Biochemist: Which surface of the target, a bacterial 3-dehydroquinate dehydratase, does this 64-residue minibinder cover?

The target sequence: MNDLNSSSILLLNGPNLNLLGEREPLIYGTKTLVELEKSLTIRAKGLGYRLITKQSNSEGCLIDLIQRFRHGTDQSAAGIIINPAAYTHTSVAIRDALIAAKLPSIEVHISQLAKRESFRQKSLISDVVLGTVSGFGLYGYELALLALVNHLEDV

The starting binder: SSPYDGWTPQQFLEKFLQVNEEGKPGNSYQAEELFDDFKAQHSDAAYERLLNELLRRIQEAQRQ

The two are predicted to dock like this:
């Protein structure tokens, strides 16, 4: 029973990501969100972290989750991995929630945003997170996890 | 049956970076195939080195 030393990492997925594996597989691949969450949970556990996975289409729910796990509470996460989906380009509120949470955070995108429509090329999130992983498909989440864990364990 | 059969870890790394830089529709599907093929052909240790090198290259690009 050594889970008392484990830290949690919050994985947040924004709107429509619950449809991974069902729509646009030529863009987003064939793996479902559930499959991604399962494999990433196993990976995080091997690194010593409990992965808390949440997905919502609601801006407000995403903000409430960020607040719930913020620094300085009994439920604090060690860090956040977030794919805000479309809210990346529109949500000052999620941006501000991430600032207020004071947790190290990694932004992830399945597709390469720099090659999408011009309105998708700007992120309201990227300048308030530690870094961004974009365009590596679903394995971008594993890269984001490694980036976050490396940061957390850097002396 | 893979077009990447026999590729070295370095050839995979270069292809991952190329696919990412090109950013075409379907890159998530292609990335899935590339990672799956790498894992089928190479050791877990080689996979960990690939991930760490990809991360290093991403972080360098972001810092300029």
């Amino acid at each position: 029973m050594n889970d008392l030393n484990s830290s949690s990492i919050l994985l947040l997925n924004g709107p429509n990501l619950n449809l991974l594996g069902e729509r646009e597989p030529l863009i987003y691949g064939t793996k479902t969100l559930v499959e991604l969450e399962k494999s990433l949970t196993i990976r995080a556990k091997g690194l010593g972290y409990r992965l808390i996975t949440k997905q919502s289409n609601s801006e407000g729910c995403l903000i409430d989750l960020i607040q719930r796990f913020r620094h300085g509470t009994d439920q604090s996460a060690a860090g956040i991995i977030i794919n805000p989906a479309a809210y990346t380009h529109t949500s000052v509120a999620i941006r501000d929630a991430l600032i207020a949470a004071k947790l190290p955070s990694i932004e992830v995108h399945i597709s390469q945003l720099a090659k999408r429509e011009s309105f998708r090329q700007k992120s309201l999130i990227s300048d308030v997170v530690l870094g961004t992983v974009s365009g590596f498909g679903l394995y971008g989440y594993e890269l984001a996890l490694l980036a976050l864990v490396n940061h957390l364990e850097d002396v | 049956s893979s077009p990447y059969d026999g590729w070295t870890p370095q050839q995979f790394l270069e292809k991952f970076l190329q696919v990412n830089e090109e950013g075409k529709p379907g890159n998530s599907y292609q990335a899935e195939e590339l990672f799956d093929d790498f894992k089928a052909q190479h050791s877990d240790a080689a996979y960990e080195r690939l991930l760490n090198e990809l991360l290093r290259r991403i972080q360098e690009a972001q810092r300029q």

Structural biologist: It covers a target helix carrying Tyr139, Glu142, Leu143 and Leu146, the preceding loop with Phe136, and neighbouring stretches around Gln112 and Leu26. All structures and binding outcomes here are computed predictions, with no experimental measurement behind them.

Biochemist: Trial 1 makes the binder replacement Phe35Leu. What happens?

Structural biologist: Phe35, in helix 2, rests against target Tyr139. With leucine, the modelled interaction gets much weaker. Leu35 still reaches that tyrosine, but binder Ala31 and Leu54 lose contact with target Phe136, so the larger ring probably supports the surrounding packing. The starting design remains our baseline.

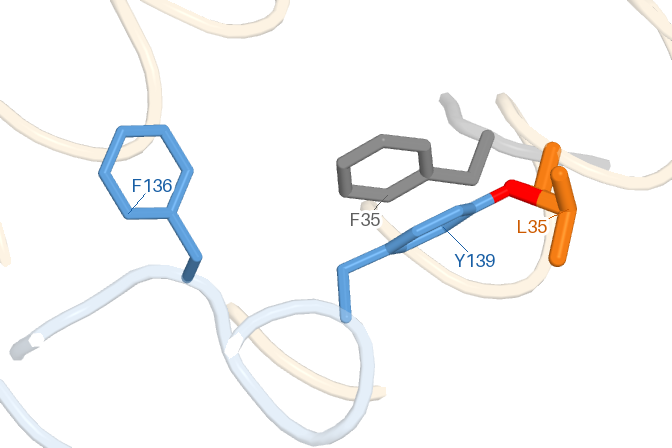
Phe35Leu near target Phe136 and Tyr139, with the old side chain gray, the new one orange and target residues blue. Dashes in these pictures mark polar contacts in a single prediction; the discussion ignores those that don't recur across predictions.

Biochemist: What about trial 2, Phe16Trp + Tyr29Thr?

Structural biologist: Phe16 in helix 1 grazes target Phe136, while Tyr29 in helix 2 lies against target Leu26 and Gly29. The pair is predicted to weaken binding and is dropped. Trp16 makes no more contact than before, and Thr29 trades the packing for a hydrogen bond to the backbone of target Pro25. That trade may be unfavorable, though either replacement could be responsible.

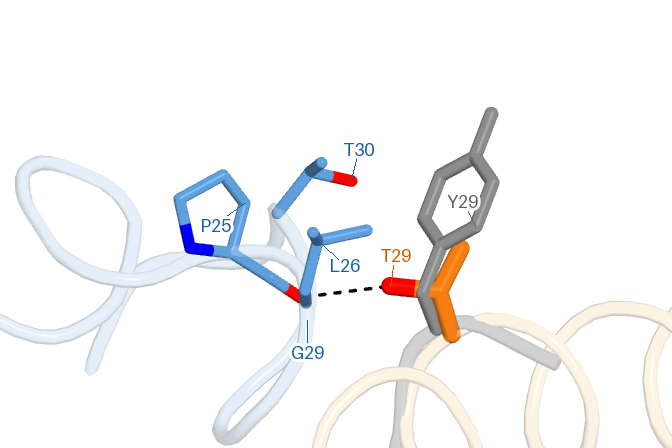
Tyr29Thr beside target Pro25, Leu26, Gly29 and Thr30.

Biochemist: And trial 3, Glu32Asp + Tyr47Lys + Gln62Leu?

Structural biologist: Glu32 in helix 2 and Gln62 in helix 3 hydrogen-bond to the target backbone at Thr30 and Thr132, respectively. Tyr47, also in helix 3, touches and hydrogen-bonds to target Glu142. Predicted binding falls sharply, so the baseline stays. The variant cannot be placed reliably; losing those hydrogen bonds is a possible cause.

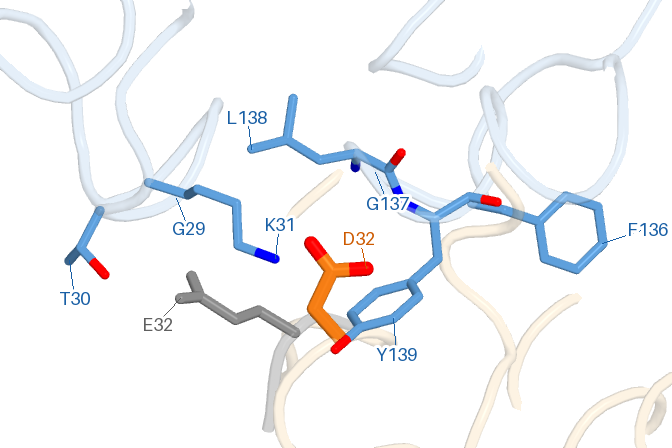
Glu32Asp overlaid on the baseline pose, near target Thr30, Lys31 and Leu138.

Biochemist: How does trial 4, Tyr29Glu + Asn52Gln, fare?

Structural biologist: Tyr29 contacts target Leu26 and Gly29, and Asn52 in helix 3 only just reaches target Asn150. The modelled interaction gets stronger, and both replacements enter the baseline. Glu29 merely brushes target Tyr28, but Gln52 meets target Leu146 and hydrogen-bonds to Asn150. Binder Glu32 settles against target Gly137 and Leu138, bonding to the latter's backbone, while binder Leu54 leaves target Phe136. Glutamine's extra reach may help, though its effect is not isolated.

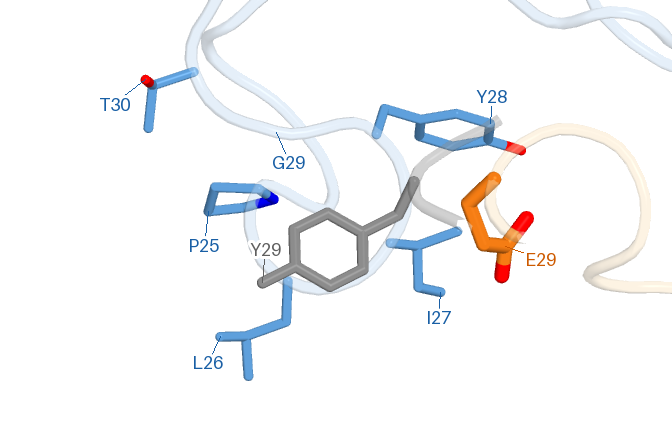
Tyr29Glu beside the target stretch from Pro25 to Thr30.

Biochemist: What does trial 5, Asn27Tyr + Tyr47Arg + Leu55Tyr, do?

Structural biologist: Asn27 in helix 2 skims target Gly135, Tyr47 bonds to target Glu142, and Leu55 in helix 3 nestles against target Leu143, Leu146 and Ala147. This set is predicted to weaken binding greatly and is discarded. No dependable arrangement emerges. Tyrosine may be too bulky at position 55, but the other replacements could matter as much.

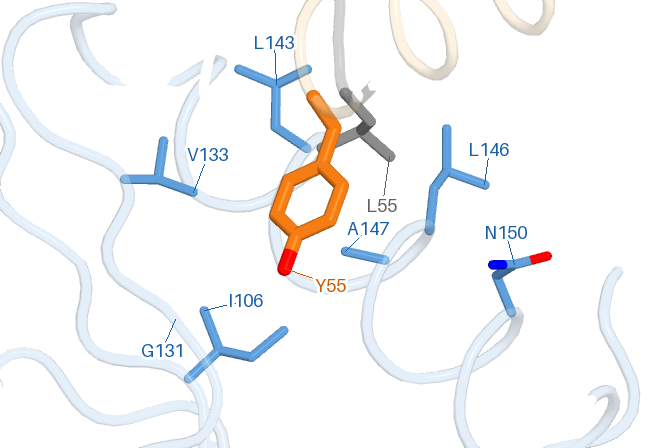
Leu55Tyr with target Leu143, Leu146, Ala147 and Asn150.

Biochemist: And Phe16Leu alone, in trial 6?

Structural biologist: In this baseline, Phe16 presses against target Phe136. The modelled interaction becomes much stronger, so Leu16 is carried forward. It touches Phe136 only lightly, but binder Leu54 regains its contact with that ring. A smaller side chain plausibly lets the helices close around it more comfortably.

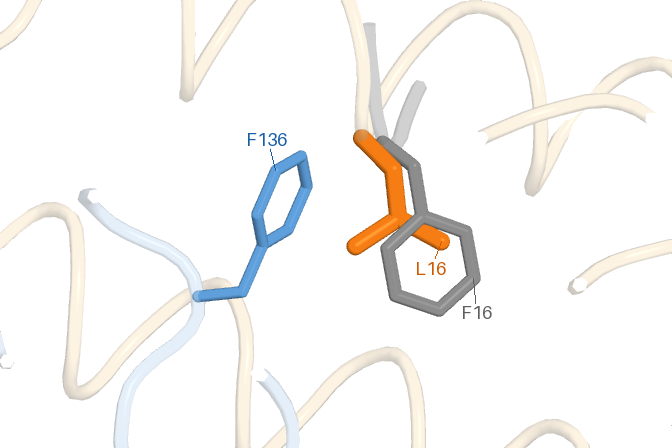
Phe16Leu next to target Phe136.

Biochemist: Trial 7 is Ala31Phe + Phe35Val. What follows?

Structural biologist: Both helix 2 residues touch target Phe136, and Phe35 also touches target Tyr139. Predicted binding weakens, and neither replacement is kept. Phe31 spreads across target Gly135, Phe136 and Tyr139, while Val35 retains only Tyr139. Binder Glu32 loses its hold on target Gly137 and Leu138, suggesting that moving the ring by one helical turn disturbs the neighbouring fit.

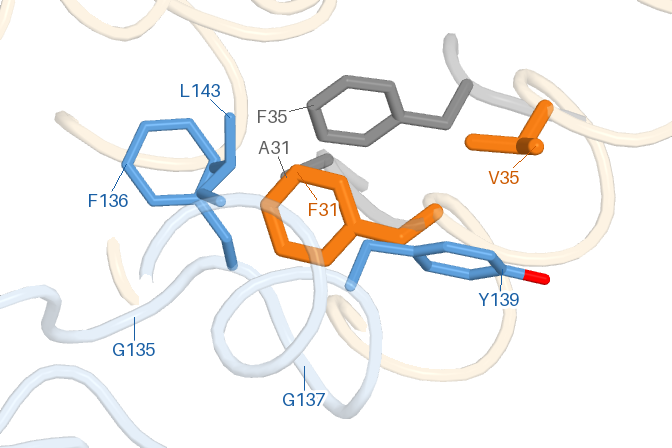
Ala31Phe + Phe35Val near target Gly135, Phe136 and Tyr139.

Biochemist: What about Leu55Met in trial 8?

Structural biologist: Leu55 sits on target Leu143, Leu146 and Ala147. Methionine is predicted to weaken binding, so leucine stays. Met55 touches target Ala147 and Asn150 but misses both leucines. Although it is also hydrophobic, a compact, branched side chain apparently fits this patch better.

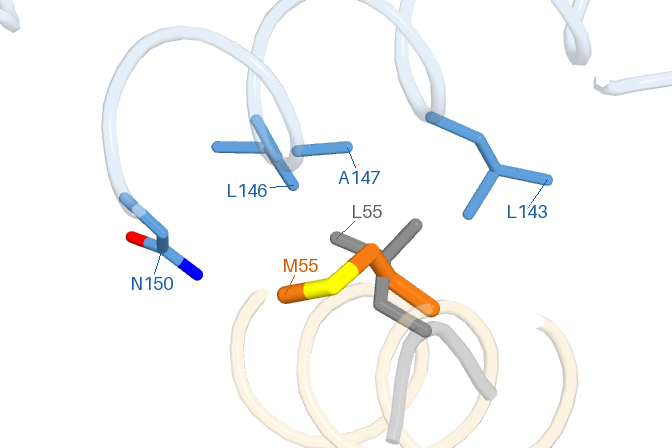
Leu55Met among target Leu143, Leu146, Ala147 and Asn150.

Biochemist: And trial 9, Leu16Ile + Pro25Glu + Ser28Ala?

Structural biologist: Leu16 grazes target Phe136, the binder's loop residue Pro25 has no lasting contact, and Ser28 in helix 2 skims the target loops around Ile110 and Gly135. The modelled interaction is essentially unchanged, so the baseline stands. Ile16 rests on Phe136, and Glu25 brushes target Leu26. Ala28 meets target Ile27 and Tyr28, with a backbone hydrogen bond to Leu26. Binder Glu32 shifts from target Gly137 and Leu138 to Thr30, so gains and losses may cancel.

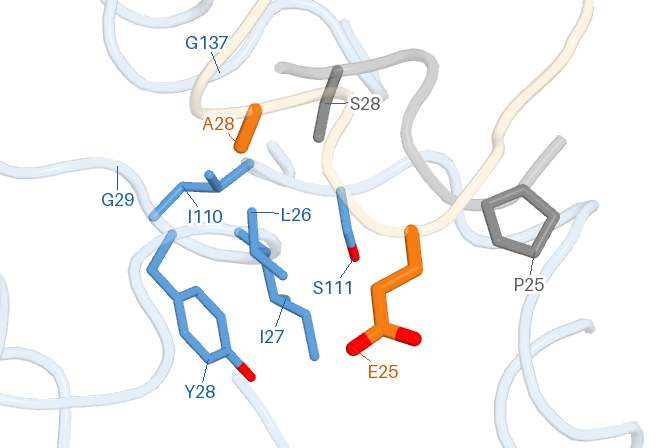
Pro25Glu + Ser28Ala near target Leu26, Ile27, Tyr28 and Ile110.

Biochemist: How does trial 10, Asp36Trp + Gln52Pro, turn out?

Structural biologist: Asp36 in helix 2 hydrogen-bonds to target Tyr139, and Gln52 to target Asn150. Binding is predicted to be far weaker, and the pair is dropped. The binder's position becomes uncertain. Both bonds are probably lost, and proline may also distort helix 3.

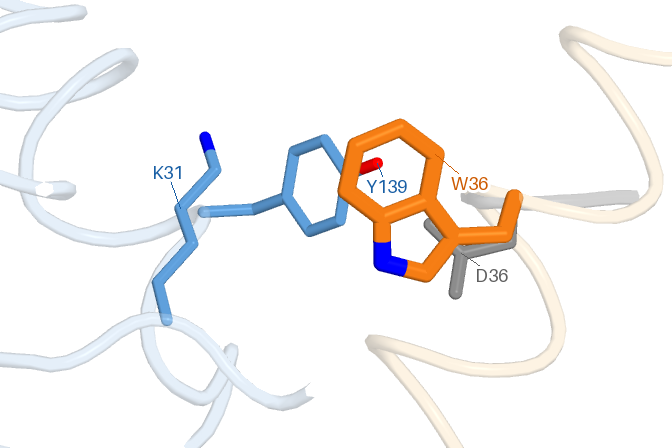
Asp36Trp overlaid on the baseline pose, beside target Lys31 and Tyr139.

Biochemist: What of trial 11, Lys39Arg + Leu55Glu?

Structural biologist: Lys39 in helix 2 leans on target Tyr139, and Leu55 covers its hydrophobic patch. The modelled interaction gets weaker, leaving the baseline in place. Arg39 keeps the tyrosine contact. Glu55 retains target Leu146 and Ala147 and hydrogen-bonds to Asn150, but loses Leu143. Placing a charge on this nonpolar surface may cost more than the bond repays.

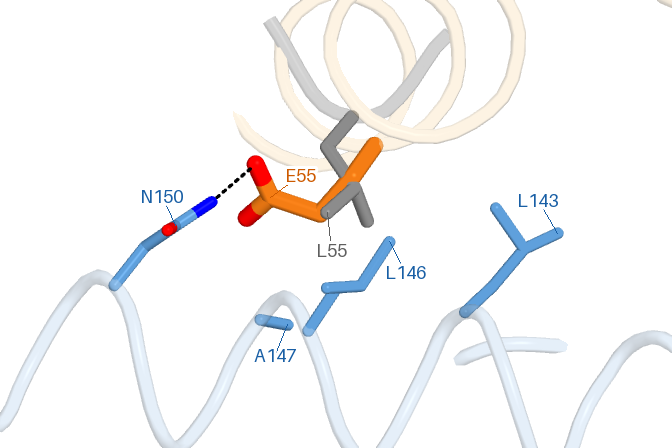
Leu55Glu facing target Leu143, Leu146, Ala147 and Asn150.

Biochemist: And trial 12, Trp7Phe + Asn27Ala + Leu50Phe?

Structural biologist: Trp7 lies in a loop, Asn27 in helix 2 and Leu50 in helix 3, and none consistently touches the target now. Together the replacements are predicted to strengthen binding, and they join the baseline. Ala27 brushes target Gly135, binder Ser28 settles against target Ile110, and neither phenylalanine makes a lasting contact. These contacts explain little; the binder's internal packing may have changed.

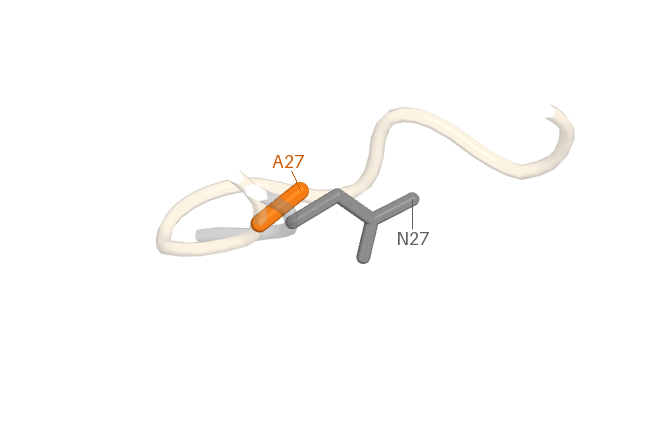
Asn27Ala, with no target residue near enough to be drawn.

Biochemist: Trial 13 combines Glu22Ser + Phe35Tyr + Leu55Asp. What happens?

Structural biologist: Glu22 in helix 1 grazes target Lys115, Phe35 contacts target Phe136 and Tyr139, and Leu55 contacts target Leu146 and Ala147. The modelled interaction weakens drastically, so nothing is kept. No trustworthy placement remains, but adding a hydroxyl and a charge at hydrophobic contacts is a plausible cause.

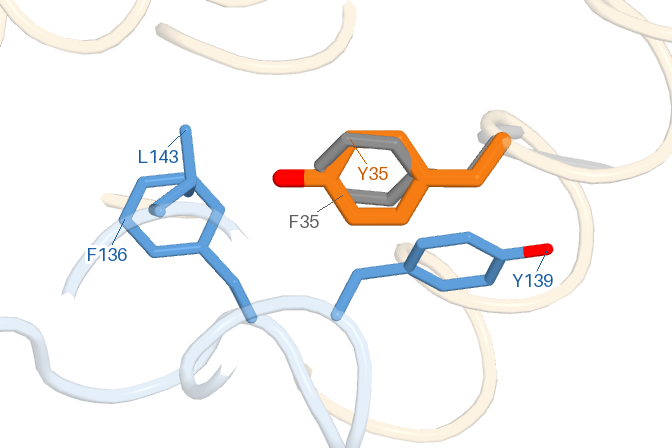
Phe35Tyr overlaid on the baseline pose, near target Phe136, Tyr139 and Leu143.

Biochemist: What about trial 14, Lys39Trp + Leu51Tyr + Leu54Trp?

Structural biologist: Lys39 touches target Tyr139. In helix 3, Leu51 lies against target Glu142 and Leu146, and Leu54 against target Phe136 and Leu143. Predicted binding is much weaker, and the baseline holds. The new contacts cannot be read reliably, though these large rings probably overcrowd a close fit.

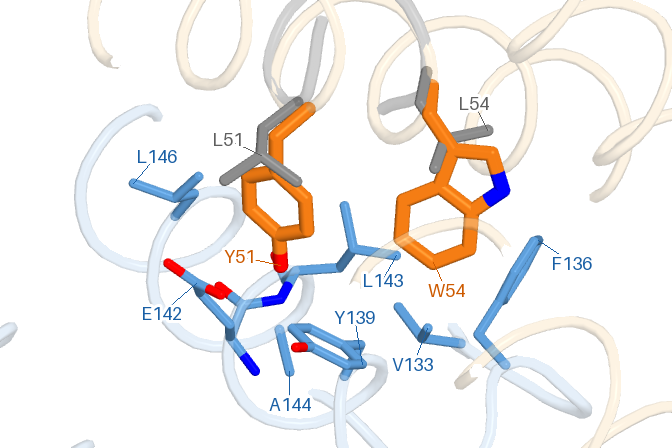
Leu51Tyr + Leu54Trp overlaid on the baseline pose, near target Phe136, Glu142, Leu143 and Leu146.

Biochemist: And trial 15, Gly23Tyr + Asp36Trp + Tyr47His?

Structural biologist: Gly23, in a loop, skims target Lys115, while Asp36 and Tyr47 hydrogen-bond to target Tyr139 and Glu142, respectively. The combination is predicted to weaken binding severely and is set aside. It yields no convincing complex. Disrupted hydrogen bonds or a strained loop could each contribute.

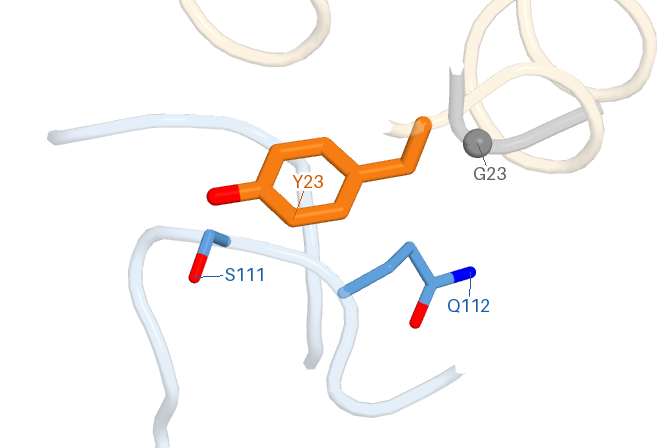
Gly23Tyr overlaid on the baseline pose, beside target Ser111 and Gln112.

Biochemist: How does trial 16, Glu32Met + Tyr47Lys, fare?

Structural biologist: Glu32 lies along target Gly137, Leu138 and Tyr139, bonding to the Leu138 backbone, and Tyr47 engages target Glu142. The modelled interaction gets far weaker, so both original residues stay. Met32 touches target Tyr28, Gly137 and Leu138 but loses the hydrogen bond. Lys47 forms a salt bridge with Glu142, yet binder Glu48 now sits near that same negative charge, and binder Leu16 loses its packing against target Phe136. The bridge seemingly cannot offset those costs.

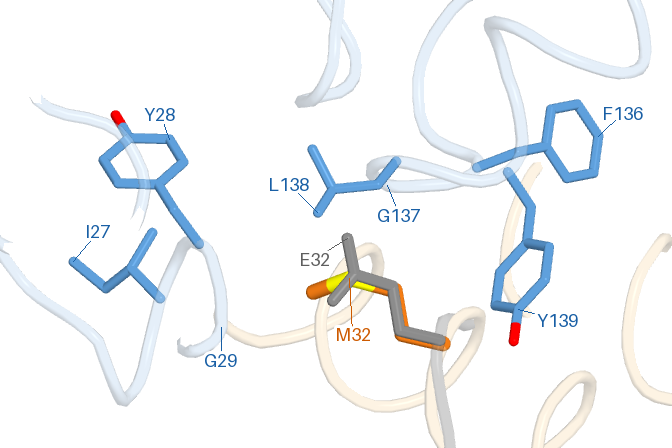
Glu32Met near target Tyr28, Gly137, Leu138 and Tyr139.

Biochemist: Which design ranks highest overall?

Structural biologist: The one from trial 12, carrying Trp7Phe + Phe16Leu + Asn27Ala + Tyr29Glu + Leu50Phe + Asn52Gln. Its interface is confidently modelled, and its predicted binding is far stronger than at the start.

Its sequence: SSPYDGFTPQQFLEKLLQVNEEGKPGASEQAEELFDDFKAQHSDAAYERFLQELLRRIQEAQRQ

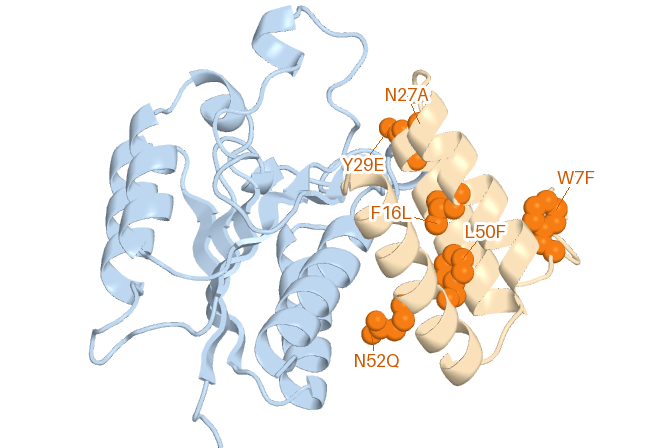
The final complex, with the target pale blue, the binder pale orange and side chains that differ from the start as orange spheres.

Biochemist: So what does this target want from a binder?

Structural biologist: The predictions favor closely fitted hydrophobic side chains around target Phe136, supplied by binder Leu16, Ala31, Phe35, Leu54 and Ile58, with binder Leu51 and Leu55 along the target helix. Single replacements give the clearest preferences: leucine over phenylalanine at 16, phenylalanine over leucine at 35, and leucine over methionine at 55.

Around that core, the favored design makes polar links from binder to target: Asn20 to Gln112 and the Ser134 backbone, Glu32 to the Leu138 backbone, Asp36 to Tyr139, Tyr47 to Glu142, Glu48 to Arg43, Gln52 to Asn150, and Gln62 to the Thr132 backbone. None of these is tested alone.

With less certainty, because the replacements come in groups, the predictions favor keeping those polar partners and avoiding charge at binder position 55, proline within helix 3, and bulky rings at binder positions 31, 36, 51, 54 and 55.